Stepwise substitutions in a 65-residue minibinder against a bacterial nucleotidyltransferase domain

The target is a nucleotidyltransferase domain-containing protein from Micrococcaceae, and the sequence shown may be one domain of it.

Target sequence: MIQAAKGTDLFIEFLSQRIGLWPLSPLQVTLFGSAARGDMGNRSDIDLLFIIPDGASDDLYERIADLAVEAYGLTGNDVRPMTYEAAEVHVAPIFDSITSEGIHVYGDEGWLRRRLAGKTAA

Starting binder sequence: PSKKQKKLQKIILKKQIKLLKEMGGDEESKEAVEEYEKFKDDDDWEYNEKLHEKVLALLNEIRRQ

Predicted complex (target, then binder):
Amino acid sequence: MIQAAKGTDLFIEFLSQRIGLWPLSPLQVTLFGSAARGDMGNRSDIDLLFIIPDGASDDLYERIADLAVEAYGLTGNDVRPMTYEAAEVHVAPIFDSITSEGIHVYGDEGWLRRRLAGKTAA
Amino acid sequence: PSKKQKKLQKIILKKQIKLLKEMGGDEESKEAVEEYEKFKDDDDWEYNEKLHEKVLALLNEIRRQ
């Protein structure tokens, strides 16, 4: 039974396809943490960064929660979304890790990197 | 975590409790559901996180069977 890299690609495609059906889109969705570093065992948590528009409605948060639970049902792994509205994004060690080792899932792959570069240019 | 991140995690817990009701039938699952219903409006984030971990462990046990 082959699980590792092919399963990860299919999972990312599943996430991307689901998010693509939402009436409001996140700016960027990125897999990060141990799963992104290749430490994904059957027990690994799946950490997902969601960068979303400022003032996002409760509906978008509800959809993120629905996706996390659906993904848990499919994988057996806890799926933990971490959300930031665009204005909340600032230089922090977690974002350095995500830009370095994260795996793109949906949206603008460069959004986070460009935002952090603008904040540090000042 | 931010207020909105805490709200998101409470929504997730609520959905996982619903799943546990659908899949679980044993005493531990019923106790966890009762605990959630008794304390679901509590703003104690540390307690909410511990309950989430307990619910996940129960769901994972059911899936392994």
């Amino acid at each position: 039974m082959i699980q590792a890299a092919k399963g990860t690609d299919l999972f990312i495609e599943f996430l991307s396809q689901r998010i693509g059906l939402w009436p409001l889109s996140p700016l960027q969705v990125t897999l990060f943490g141990s799963a992104a570093r290749g430490d994904m065992g059957n027990r690994s948590d799946i950490d997902l960064l969601f960068i979303i528009p400022d003032g996002a409605s409760d509906d978008l948060y509800e959809r993120i929660a629905d996706l996390a639970v659906e993904a848990y049902g499919l994988t057996g792994n806890d799926v933990r979304p971490m959300t930031y509205e665009a204005a909340e994004v600032h230089v922090a060690p977690i974002f350095d890790s995500i830009t370095s080792e994260g795996i793109h899932v949906y949206g603008d792959e460069g959004w986070l990197r460009r935002r952090l570069a603008g904040k540090t240019a000042a | 975590p931010s207020k909105k991140q805490k709200k998101l995690q409470k929504i997730i817990l609520k959905k996982q409790i619903k799943l546990l009701k659908e899949m679980g039938g044993d005493e531990e699952s019923k106790e966890a559901v009762e605990e959630y219903e008794k304390f679901k409006d509590d703003d104690d984030w540390e307690y909410n996180e511990k309950l989430h971990e307990k619910v996940l462990a129960l769901l994972n046990e059911i899936r392994r069977q």

All structures described here are computed, and the effect of each sequence change is likewise inferred from how a structure prediction model rates the interface, not from measurement.

1. The first step combines glutamine 5 to serine with isoleucine 12 to glutamate, both in the binder's first helix. The pair is predicted to be severely damaging, and the starting design remains the incumbent. In that design, Gln5 hydrogen-bonds to the backbone of the target's Pro81 and Thr83 and to Thr83 itself, while Ile12 rests against the target's Ala65 and Pro81. With both substitutions the model no longer places the binder reliably, so the new contacts cannot be read. A likely contributor is the negative charge of glutamate in a nonpolar spot, although the shorter Ser5 may also matter.

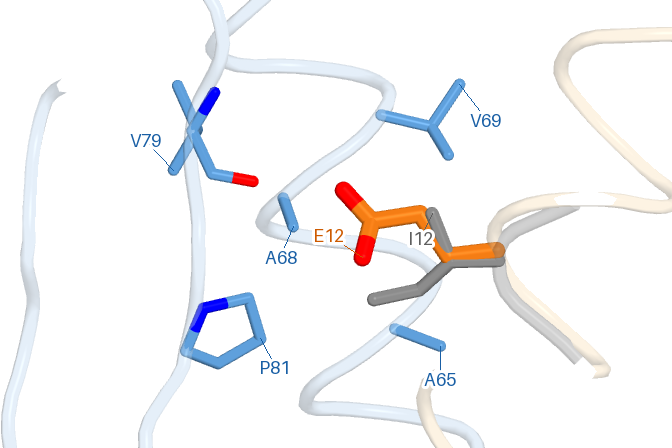
Close-up of isoleucine 12 to glutamate, with the target's Ala65, Ala68, Val69, Val79 and Pro81; old side chain gray, new one orange, target residues blue. These views use one predicted model apiece and draw its polar contacts as dashes; only those that persist from model to model count as bonds in the text.

2. Isoleucine 11 to phenylalanine and lysine 15 to histidine, again in the first helix, come next. Predicted binding is essentially unchanged, and the incumbent stays. Ile11 touches the target's Ala65, whereas Phe11 lies against Asp58, Tyr61 and Glu62. Lys15 forms salt bridges with the target's Glu62 and Asp66; His15 replaces them with hydrogen bonds to the same two residues. Elsewhere, the binder's Lys4 gains a salt bridge with the target's Glu88, but Gln5 loses all its hydrogen bonds. The gains and losses may simply offset one another.

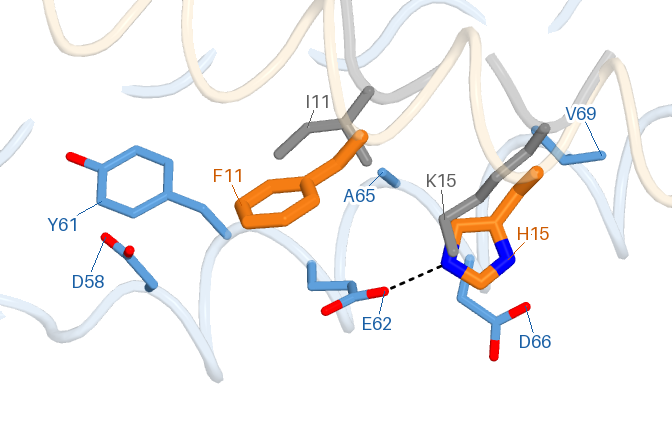
Close-up of lysine 15 to histidine and isoleucine 11 to phenylalanine, with the target's Asp58, Tyr61, Glu62, Ala65, Asp66 and Val69.

3. This step pairs glutamine 5 to phenylalanine with leucine 59 to phenylalanine, the latter in the binder's third helix. The double variant is a far poorer predicted binder than the incumbent, which is kept. Phe5 gives up the hydrogen bonds of Gln5 to Pro81 and Thr83 and leans on the target's Met82 instead. Phe59 still packs against the target's Tyr72, as Leu59 does. An aromatic ring cannot replace the polar contacts of Gln5, but step 2 loses those same bonds without a clear penalty, so their absence alone is not a sufficient explanation. The two substitutions are not separated.

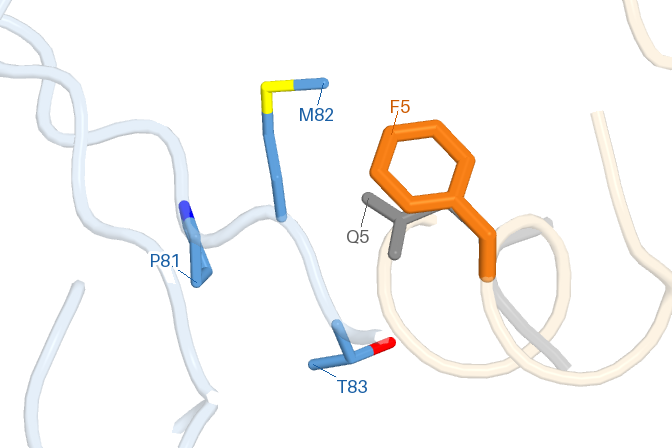
Close-up of glutamine 5 to phenylalanine, with the target's Pro81, Met82 and Thr83.

4. Lysine 7 to histidine is made alone, in the first helix. It is predicted to be tolerated, with no real change, and the incumbent stands. Lys7 forms a salt bridge with the target's Asp58, and His7 keeps only a marginal contact with that residue. Histidine is shorter than lysine and mostly uncharged at neutral pH, which fits the loss of the salt bridge. By inference, this ion pair contributes little to the predicted interface.

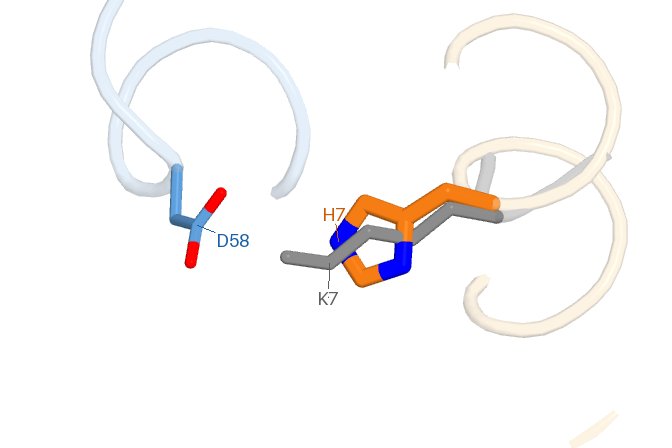
Close-up of lysine 7 to histidine, with the target's Asp58.

5. Isoleucine 11 to leucine is combined with glutamate 49 to leucine in the third helix. The model expects this pair to enhance affinity, and the double variant becomes the new incumbent. Ile11 packs on the target's Ala65; Leu11 turns to Tyr61 and Glu62. Glu49 has only a slight contact with the target's Arg80, and Leu49 has no lasting contact at all. The binder's Ile12 also gains packing on the target's Ala68. The visible changes lie around position 11, where leucine may suit the side of Tyr61 better, but no variant tests either substitution alone.

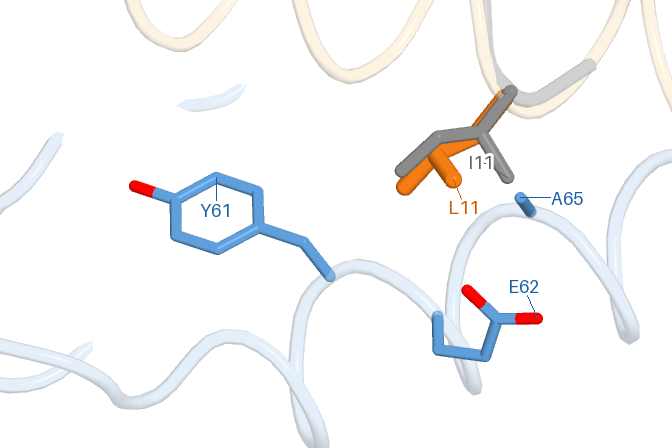
Close-up of isoleucine 11 to leucine, with the target's Tyr61, Glu62 and Ala65.

6. Glutamine 5 to asparagine is tested by itself against the new incumbent. The two are about equally likely to bind, by the model, and the incumbent is retained. Asn5 keeps the hydrogen bonds to the backbone and side chain of the target's Thr83 and also packs against that residue, but it loses the bond to the backbone of Pro81. Asparagine carries the same amide group on a shorter side chain, which probably explains why most of the polar contact survives.

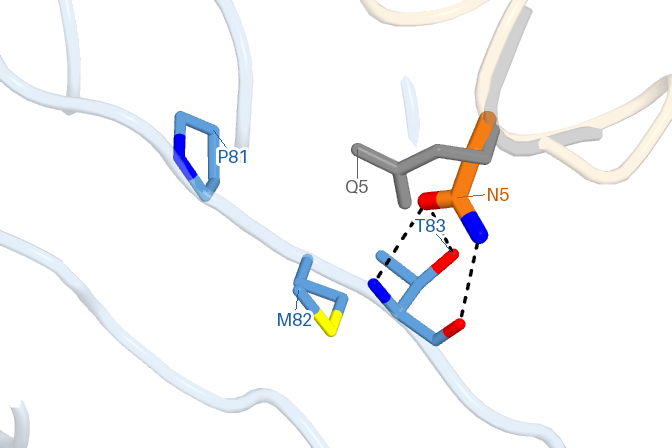
Close-up of glutamine 5 to asparagine, with the target's Pro81, Met82 and Thr83.

7. Leucine 19 to histidine, at the far end of the first helix's contact surface, is joined by leucine 59 to glycine in the third helix. Together they leave predicted binding level with the incumbent, which is not replaced. Both leucines pack on the target's Tyr72. His19 has no steady target contact, and Gly59 only grazes that tyrosine. In compensation, perhaps, the binder's Gln16 now packs on the target's Val69, and the backbone of Leu56 hydrogen-bonds to Tyr72. Leu11 shifts its packing from Tyr61 to Ala65. Neither leucine appears indispensable in this setting.

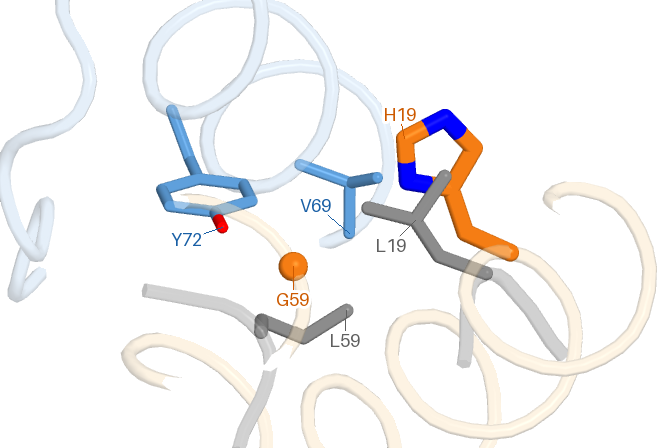
Close-up of leucine 19 to histidine and leucine 59 to glycine, with the target's Val69 and Tyr72.

8. Two first-helix lysines change in this step: lysine 4 to glutamate and lysine 15 to alanine. The combination is predicted to be tolerated, and the incumbent keeps its place. Lys4 packs on the target's Tyr61 and pairs with Glu85; Glu4 still packs on Tyr61 but sits near the like-charged Glu88. Lys15 loses its salt bridges with Glu62 and Asp66 when it becomes alanine, leaving only packing on Val69. The binder's Lys7 and Leu19 gain contacts with Tyr61 and Val69, respectively, while Ile12 loses Ala68. The contacts do not fully explain why so much lost charge pairing costs so little.

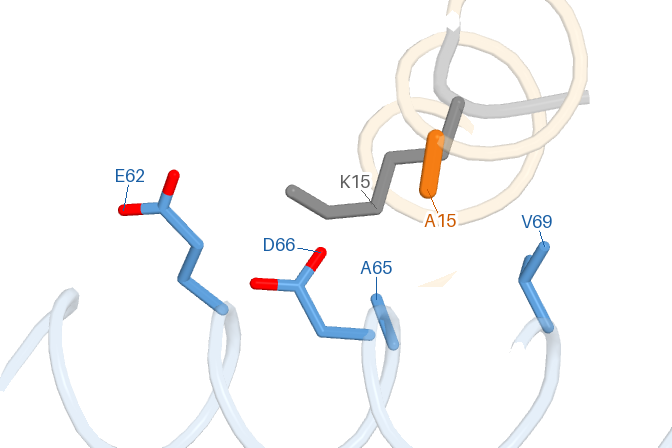
Close-up of lysine 15 to alanine, with the target's Glu62, Ala65, Asp66 and Val69.

9. Leucine 11 to glutamine and arginine 63 to aspartate fall on the first and third helices. This pair is predicted to be strongly damaging, and the incumbent is unchanged. Leu11 packs on the target's Tyr61 and Glu62, but Gln11 makes only faint contact there. Arg63 packs on Tyr72 and hydrogen-bonds to the backbone of Gly73, whereas Asp63 holds no steady contact. The binder's Leu8 also loses Tyr61, and Leu19 loses Tyr72. Replacing a nonpolar side chain with a polar one at position 11 is a plausible cause, but the loss at position 63 cannot be separated from it.

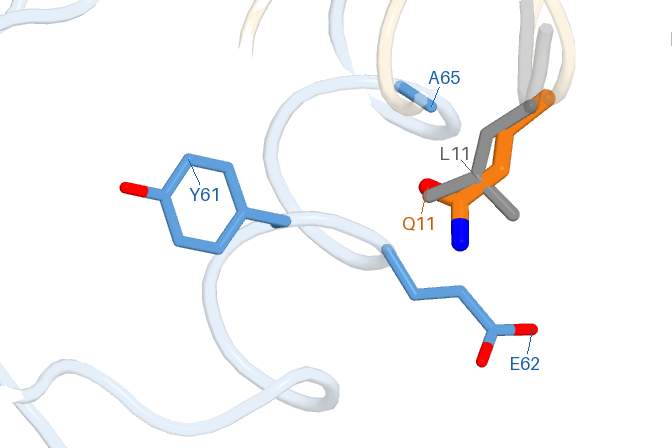
Close-up of leucine 11 to glutamine, with the target's Tyr61, Glu62 and Ala65.

10. Lysine 7 to arginine is made together with arginine 64 to alanine, near the end of the third helix. Predicted affinity hardly moves, so the incumbent remains. Arg7 retains the positive charge of lysine but makes only slight contact with the target's Asp58, without the salt bridge. Arg64 lies close to the target's Arg43, a like-charged neighbor, and Ala64 removes that proximity along with any steady contact. Both positions seem to lie where the model is not demanding, in agreement with the neutral result for histidine at position 7.

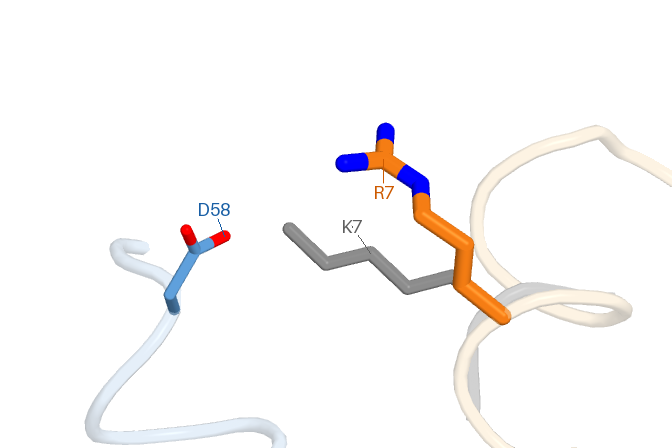
Close-up of lysine 7 to arginine, with the target's Asp58.

11. Leucine 8 to lysine is a single substitution in the middle of the first helix's contact surface. It is much less likely to bind, by the model, and the incumbent is kept. Leu8 packs on four target residues: Tyr61, Ile64, Ala65 and Pro81. With Lys8 the model offers no trustworthy placement of the binder, so no replacement contacts can be described. The probable reason is that a charged side chain is poorly suited to this largely nonpolar pocket, and here no second substitution shares the blame.

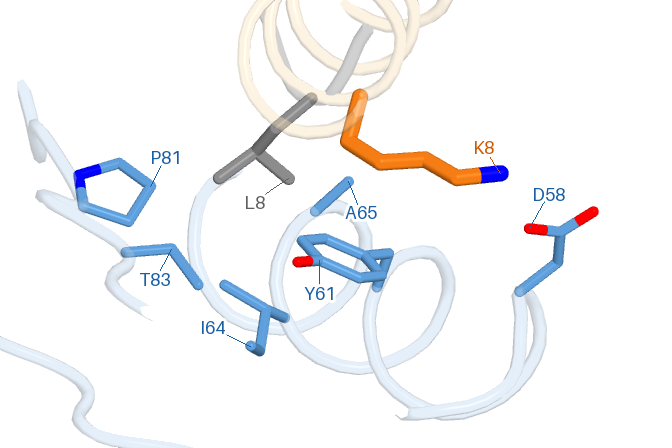
Close-up of leucine 8 to lysine, with the target's Asp58, Tyr61, Ile64, Ala65, Pro81 and Thr83.

12. Isoleucine 12 to valine is paired with leucine 19 to arginine. The change is close to neutral in predicted binding, and the incumbent carries on. Ile12 packs on the target's Ala65, Ala68 and Pro81; the smaller Val12 keeps only Ala65. Leu19 packs on Tyr72, while Arg19 moves to Val69. The binder's Leu11 gains Ala65, Gln16 gains Val69 and Asn60 gains Tyr72, although Arg63 loses Tyr72. Valine remains nonpolar, which may be enough at position 12, and these new contacts may cover part of the loss.

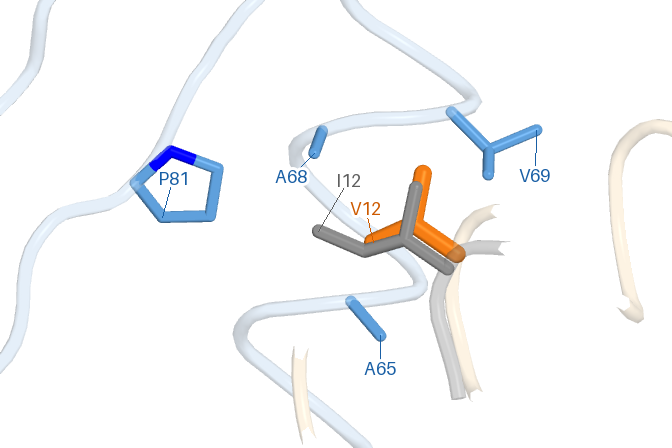
Close-up of isoleucine 12 to valine, with the target's Ala65, Ala68, Val69 and Pro81.

13. Leucine 8 to lysine returns, now with lysine 15 to isoleucine. Predicted binding is far weaker, and the incumbent is not displaced. The binder again has no dependable modelled position, so neither Lys8 nor Ile15 can be assigned contacts. What is lost is known: the packing of Leu8 on Tyr61, Ile64, Ala65 and Pro81, and the salt bridges of Lys15 with the target's Glu62 and Asp66. Since lysine at position 8 is enough to produce such a drop in step 11, this step says little about isoleucine at position 15.

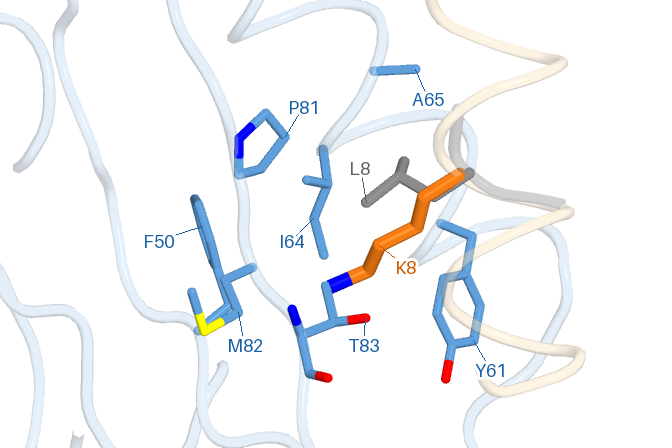
Close-up of leucine 8 to lysine, with the variant laid onto the earlier design's pose and the target's Phe50, Tyr61, Ile64, Ala65, Pro81, Met82 and Thr83.

14. Lysine 4 to leucine in the first helix accompanies leucine 56 to glycine in the third. The pair is expected to reduce affinity, plainly though not drastically, and the incumbent stays. Leu4 packs on the target's Tyr61 and Glu85, but it cannot form the salt bridge that Lys4 makes with Glu85. Leu56 packs on Tyr72 and Asp78; Gly56, with no side chain, barely reaches Tyr72. The binder's Asn60 also loses its hydrogen bond to Tyr72, while Arg63 gains packing on Gly73. Lost bulk at position 56 is a reasonable suspect, but the effects are not isolated.

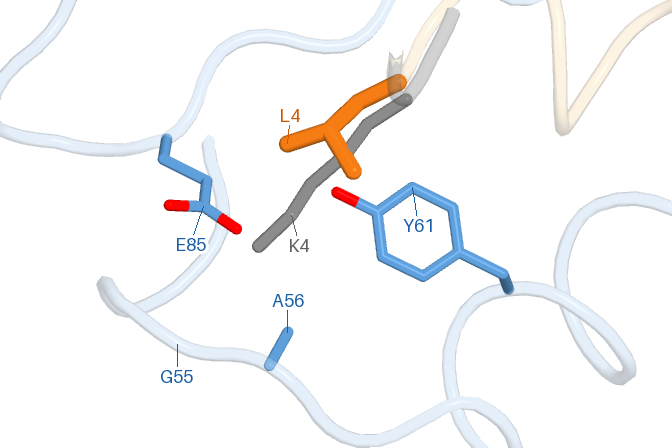
Close-up of lysine 4 to leucine, with the target's Gly55, Ala56, Tyr61 and Glu85.

15. Leucine 8 to tyrosine and glutamine 16 to phenylalanine place two aromatic residues on the first helix. The result is a much poorer predicted binder, and the incumbent holds. Tyr8 still packs on the target's Tyr61, Ile64 and Pro81, exchanging Ala65 for Thr83. Phe16 packs on Val69 and Tyr72, where Gln16 has only slight contact with Val69 and Asp78. The binder's Gln5, however, loses every hydrogen bond to Pro81 and Thr83. Tyrosine may be too large for the space filled by Leu8, but the role of Phe16 is unresolved.

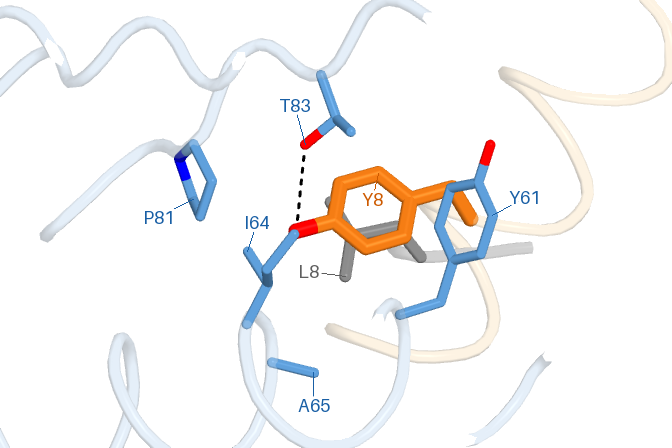
Close-up of leucine 8 to tyrosine, with the target's Tyr61, Ile64, Ala65, Pro81 and Thr83.

16. Lysine 4 to valine is combined with leucine 8 to tyrosine. By the model this variant is far less likely to bind, and the incumbent is retained. Lys4 contributes packing on the target's Tyr61 and a salt bridge with Glu85, and Leu8 contributes its nonpolar contacts with Tyr61, Ile64, Ala65 and Pro81. No credible placement emerges for Val4 or Tyr8. Tyrosine at position 8 now accompanies two large losses with different partners, which points toward a poor fit there without proving it.

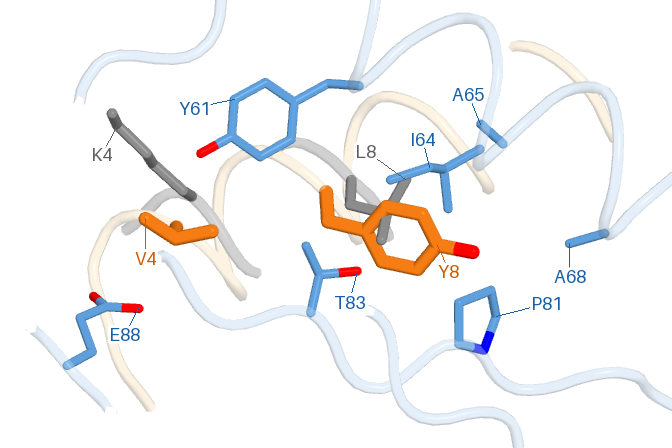
Close-up of leucine 8 to tyrosine and lysine 4 to valine, with the target's Tyr61, Ile64, Ala65, Ala68, Pro81, Thr83 and Glu88.

17. Isoleucine 12 to methionine and leucine 56 to phenylalanine exchange nonpolar residues for other nonpolar ones. Even so, the pair is predicted to be highly damaging, and the incumbent remains. Met12 packs on the same target residues as Ile12: Ala65, Ala68 and Pro81. Phe56 keeps the contacts of Leu56 with Tyr72 and Asp78 and adds Asn77, while the binder's Asn60 also packs on Tyr72. On paper nothing is lost, so the contacts do not explain the result. Keeping a contact list intact does not guarantee a favorable prediction.

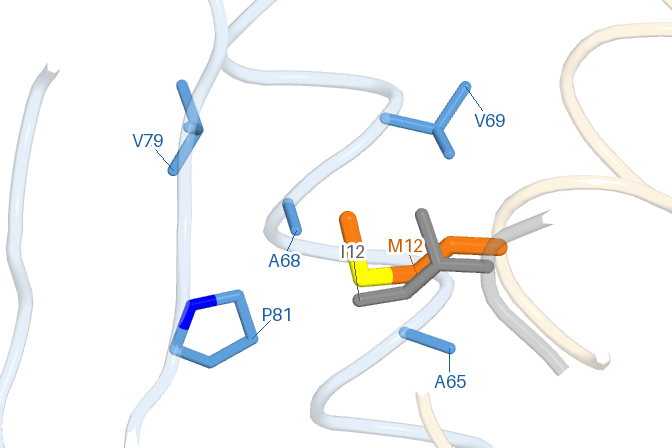
Close-up of isoleucine 12 to methionine, with the target's Ala65, Ala68, Val69, Val79 and Pro81.

18. Lysine 15 to aspartate reverses the charge at a single position in the first helix. Predicted binding is weaker, and the incumbent is left in place. Lys15 forms salt bridges with the target's Glu62 and Asp66. Asp15 instead lies near the like-charged Asp66, though it hydrogen-bonds to that residue's backbone and packs on Asp66 and Val69. The binder's Gln5 loses its bonds to Thr83, and Leu8 loses Tyr61. Negative charge facing an acidic patch is the likely difficulty, since uncharged alanine is tolerated here in step 8, alongside another substitution.

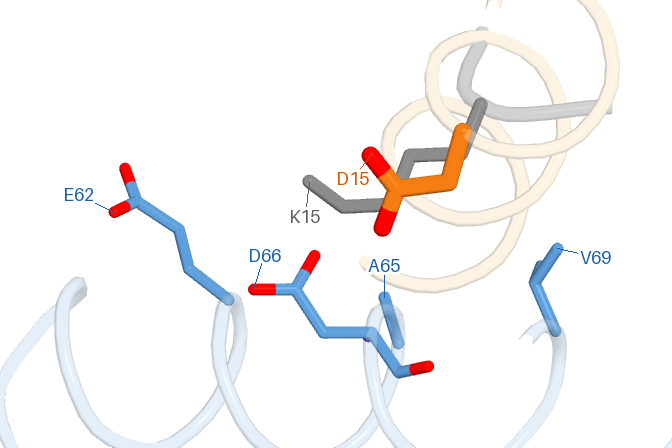
Close-up of lysine 15 to aspartate, with the target's Glu62, Ala65, Asp66 and Val69.

19. Glutamine 16 to leucine, also made alone, changes a polar first-helix residue to a nonpolar one. It is predicted to be advantageous, and the variant becomes the incumbent. Gln16 makes only slight contact with the target's Val69 and Asp78, whereas Leu16 packs firmly on Val69 and Tyr72. The binder's Asn60 gains packing on Tyr72, while Leu19 and Arg63 lose theirs. A nonpolar side chain probably suits the surface formed by Val69 and Tyr72 better than glutamine does.

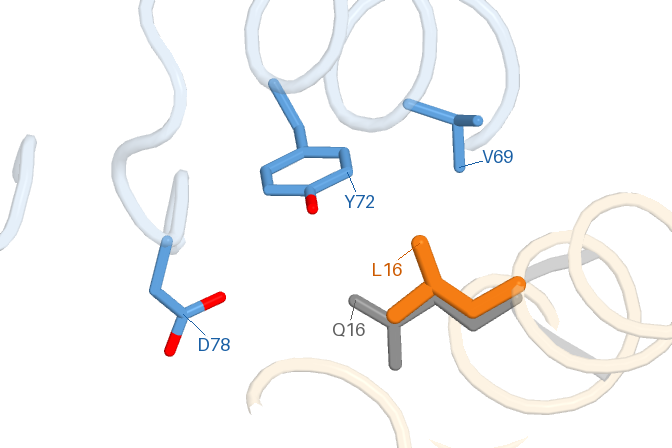
Close-up of glutamine 16 to leucine, with the target's Val69, Tyr72 and Asp78.

The best design overall is therefore the one reached in step 19. It carries isoleucine 11 to leucine, glutamate 49 to leucine and glutamine 16 to leucine, and it is a better predicted binder than the starting design.

Final binder sequence: PSKKQKKLQKLILKKLIKLLKEMGGDEESKEAVEEYEKFKDDDDWEYNLKLHEKVLALLNEIRRQ

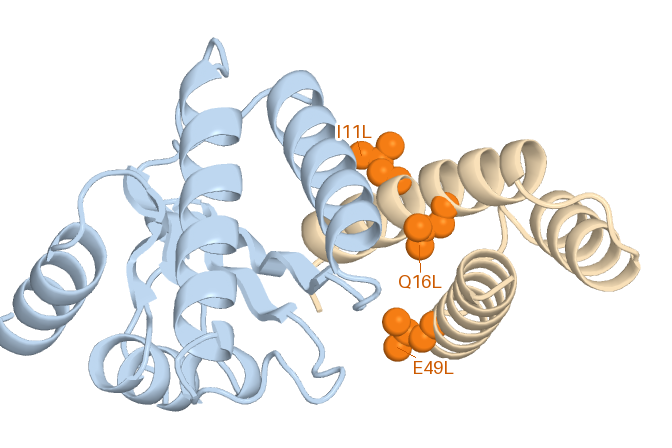
The whole final complex, target pale blue and binder pale orange, with the side chains that differ from the start as orange spheres.

For this target, the predictions favor a first helix with a nonpolar stripe set against Tyr61, Ile64, Ala65, Val69, Tyr72 and Pro81. Position 8 is the most exacting: leucine is favored, lysine alone is strongly damaging, and tyrosine fails in both pairs that contain it. Position 16 favors leucine over glutamine; phenylalanine there is tested only beside tyrosine 8. Position 11 accepts isoleucine, leucine or phenylalanine, with leucine in the improved pair, while glutamine appears only in a failing one. At position 12, isoleucine is the safe choice and valine is tolerated; glutamate and methionine both occur in strongly damaging pairs, so their own effects remain uncertain.

Around this stripe, polar needs are uneven. Position 5 suits an amide, glutamine or asparagine, while serine and phenylalanine appear only in failing pairs. Position 15 faces Glu62 and Asp66, where lysine, histidine and alanine are acceptable but aspartate is not. The salt bridge from position 7 to Asp58 looks dispensable, and position 4 tolerates glutamate in the one pair that tests it.

On the third helix, leucine 56, asparagine 60 and arginine 63 gather around Tyr72 and Gly73. Every pair that alters position 56 or 63 loses ground, which makes their present residues prudent to keep, though neither position is tested alone. Positions 19 and 59 are more permissive, at least in the pairs tried. Above all, the predictions advise against placing charge in the nonpolar center or negative charge beside the target's acidic residues, and against assuming that a larger side chain with more contacts will be an improvement.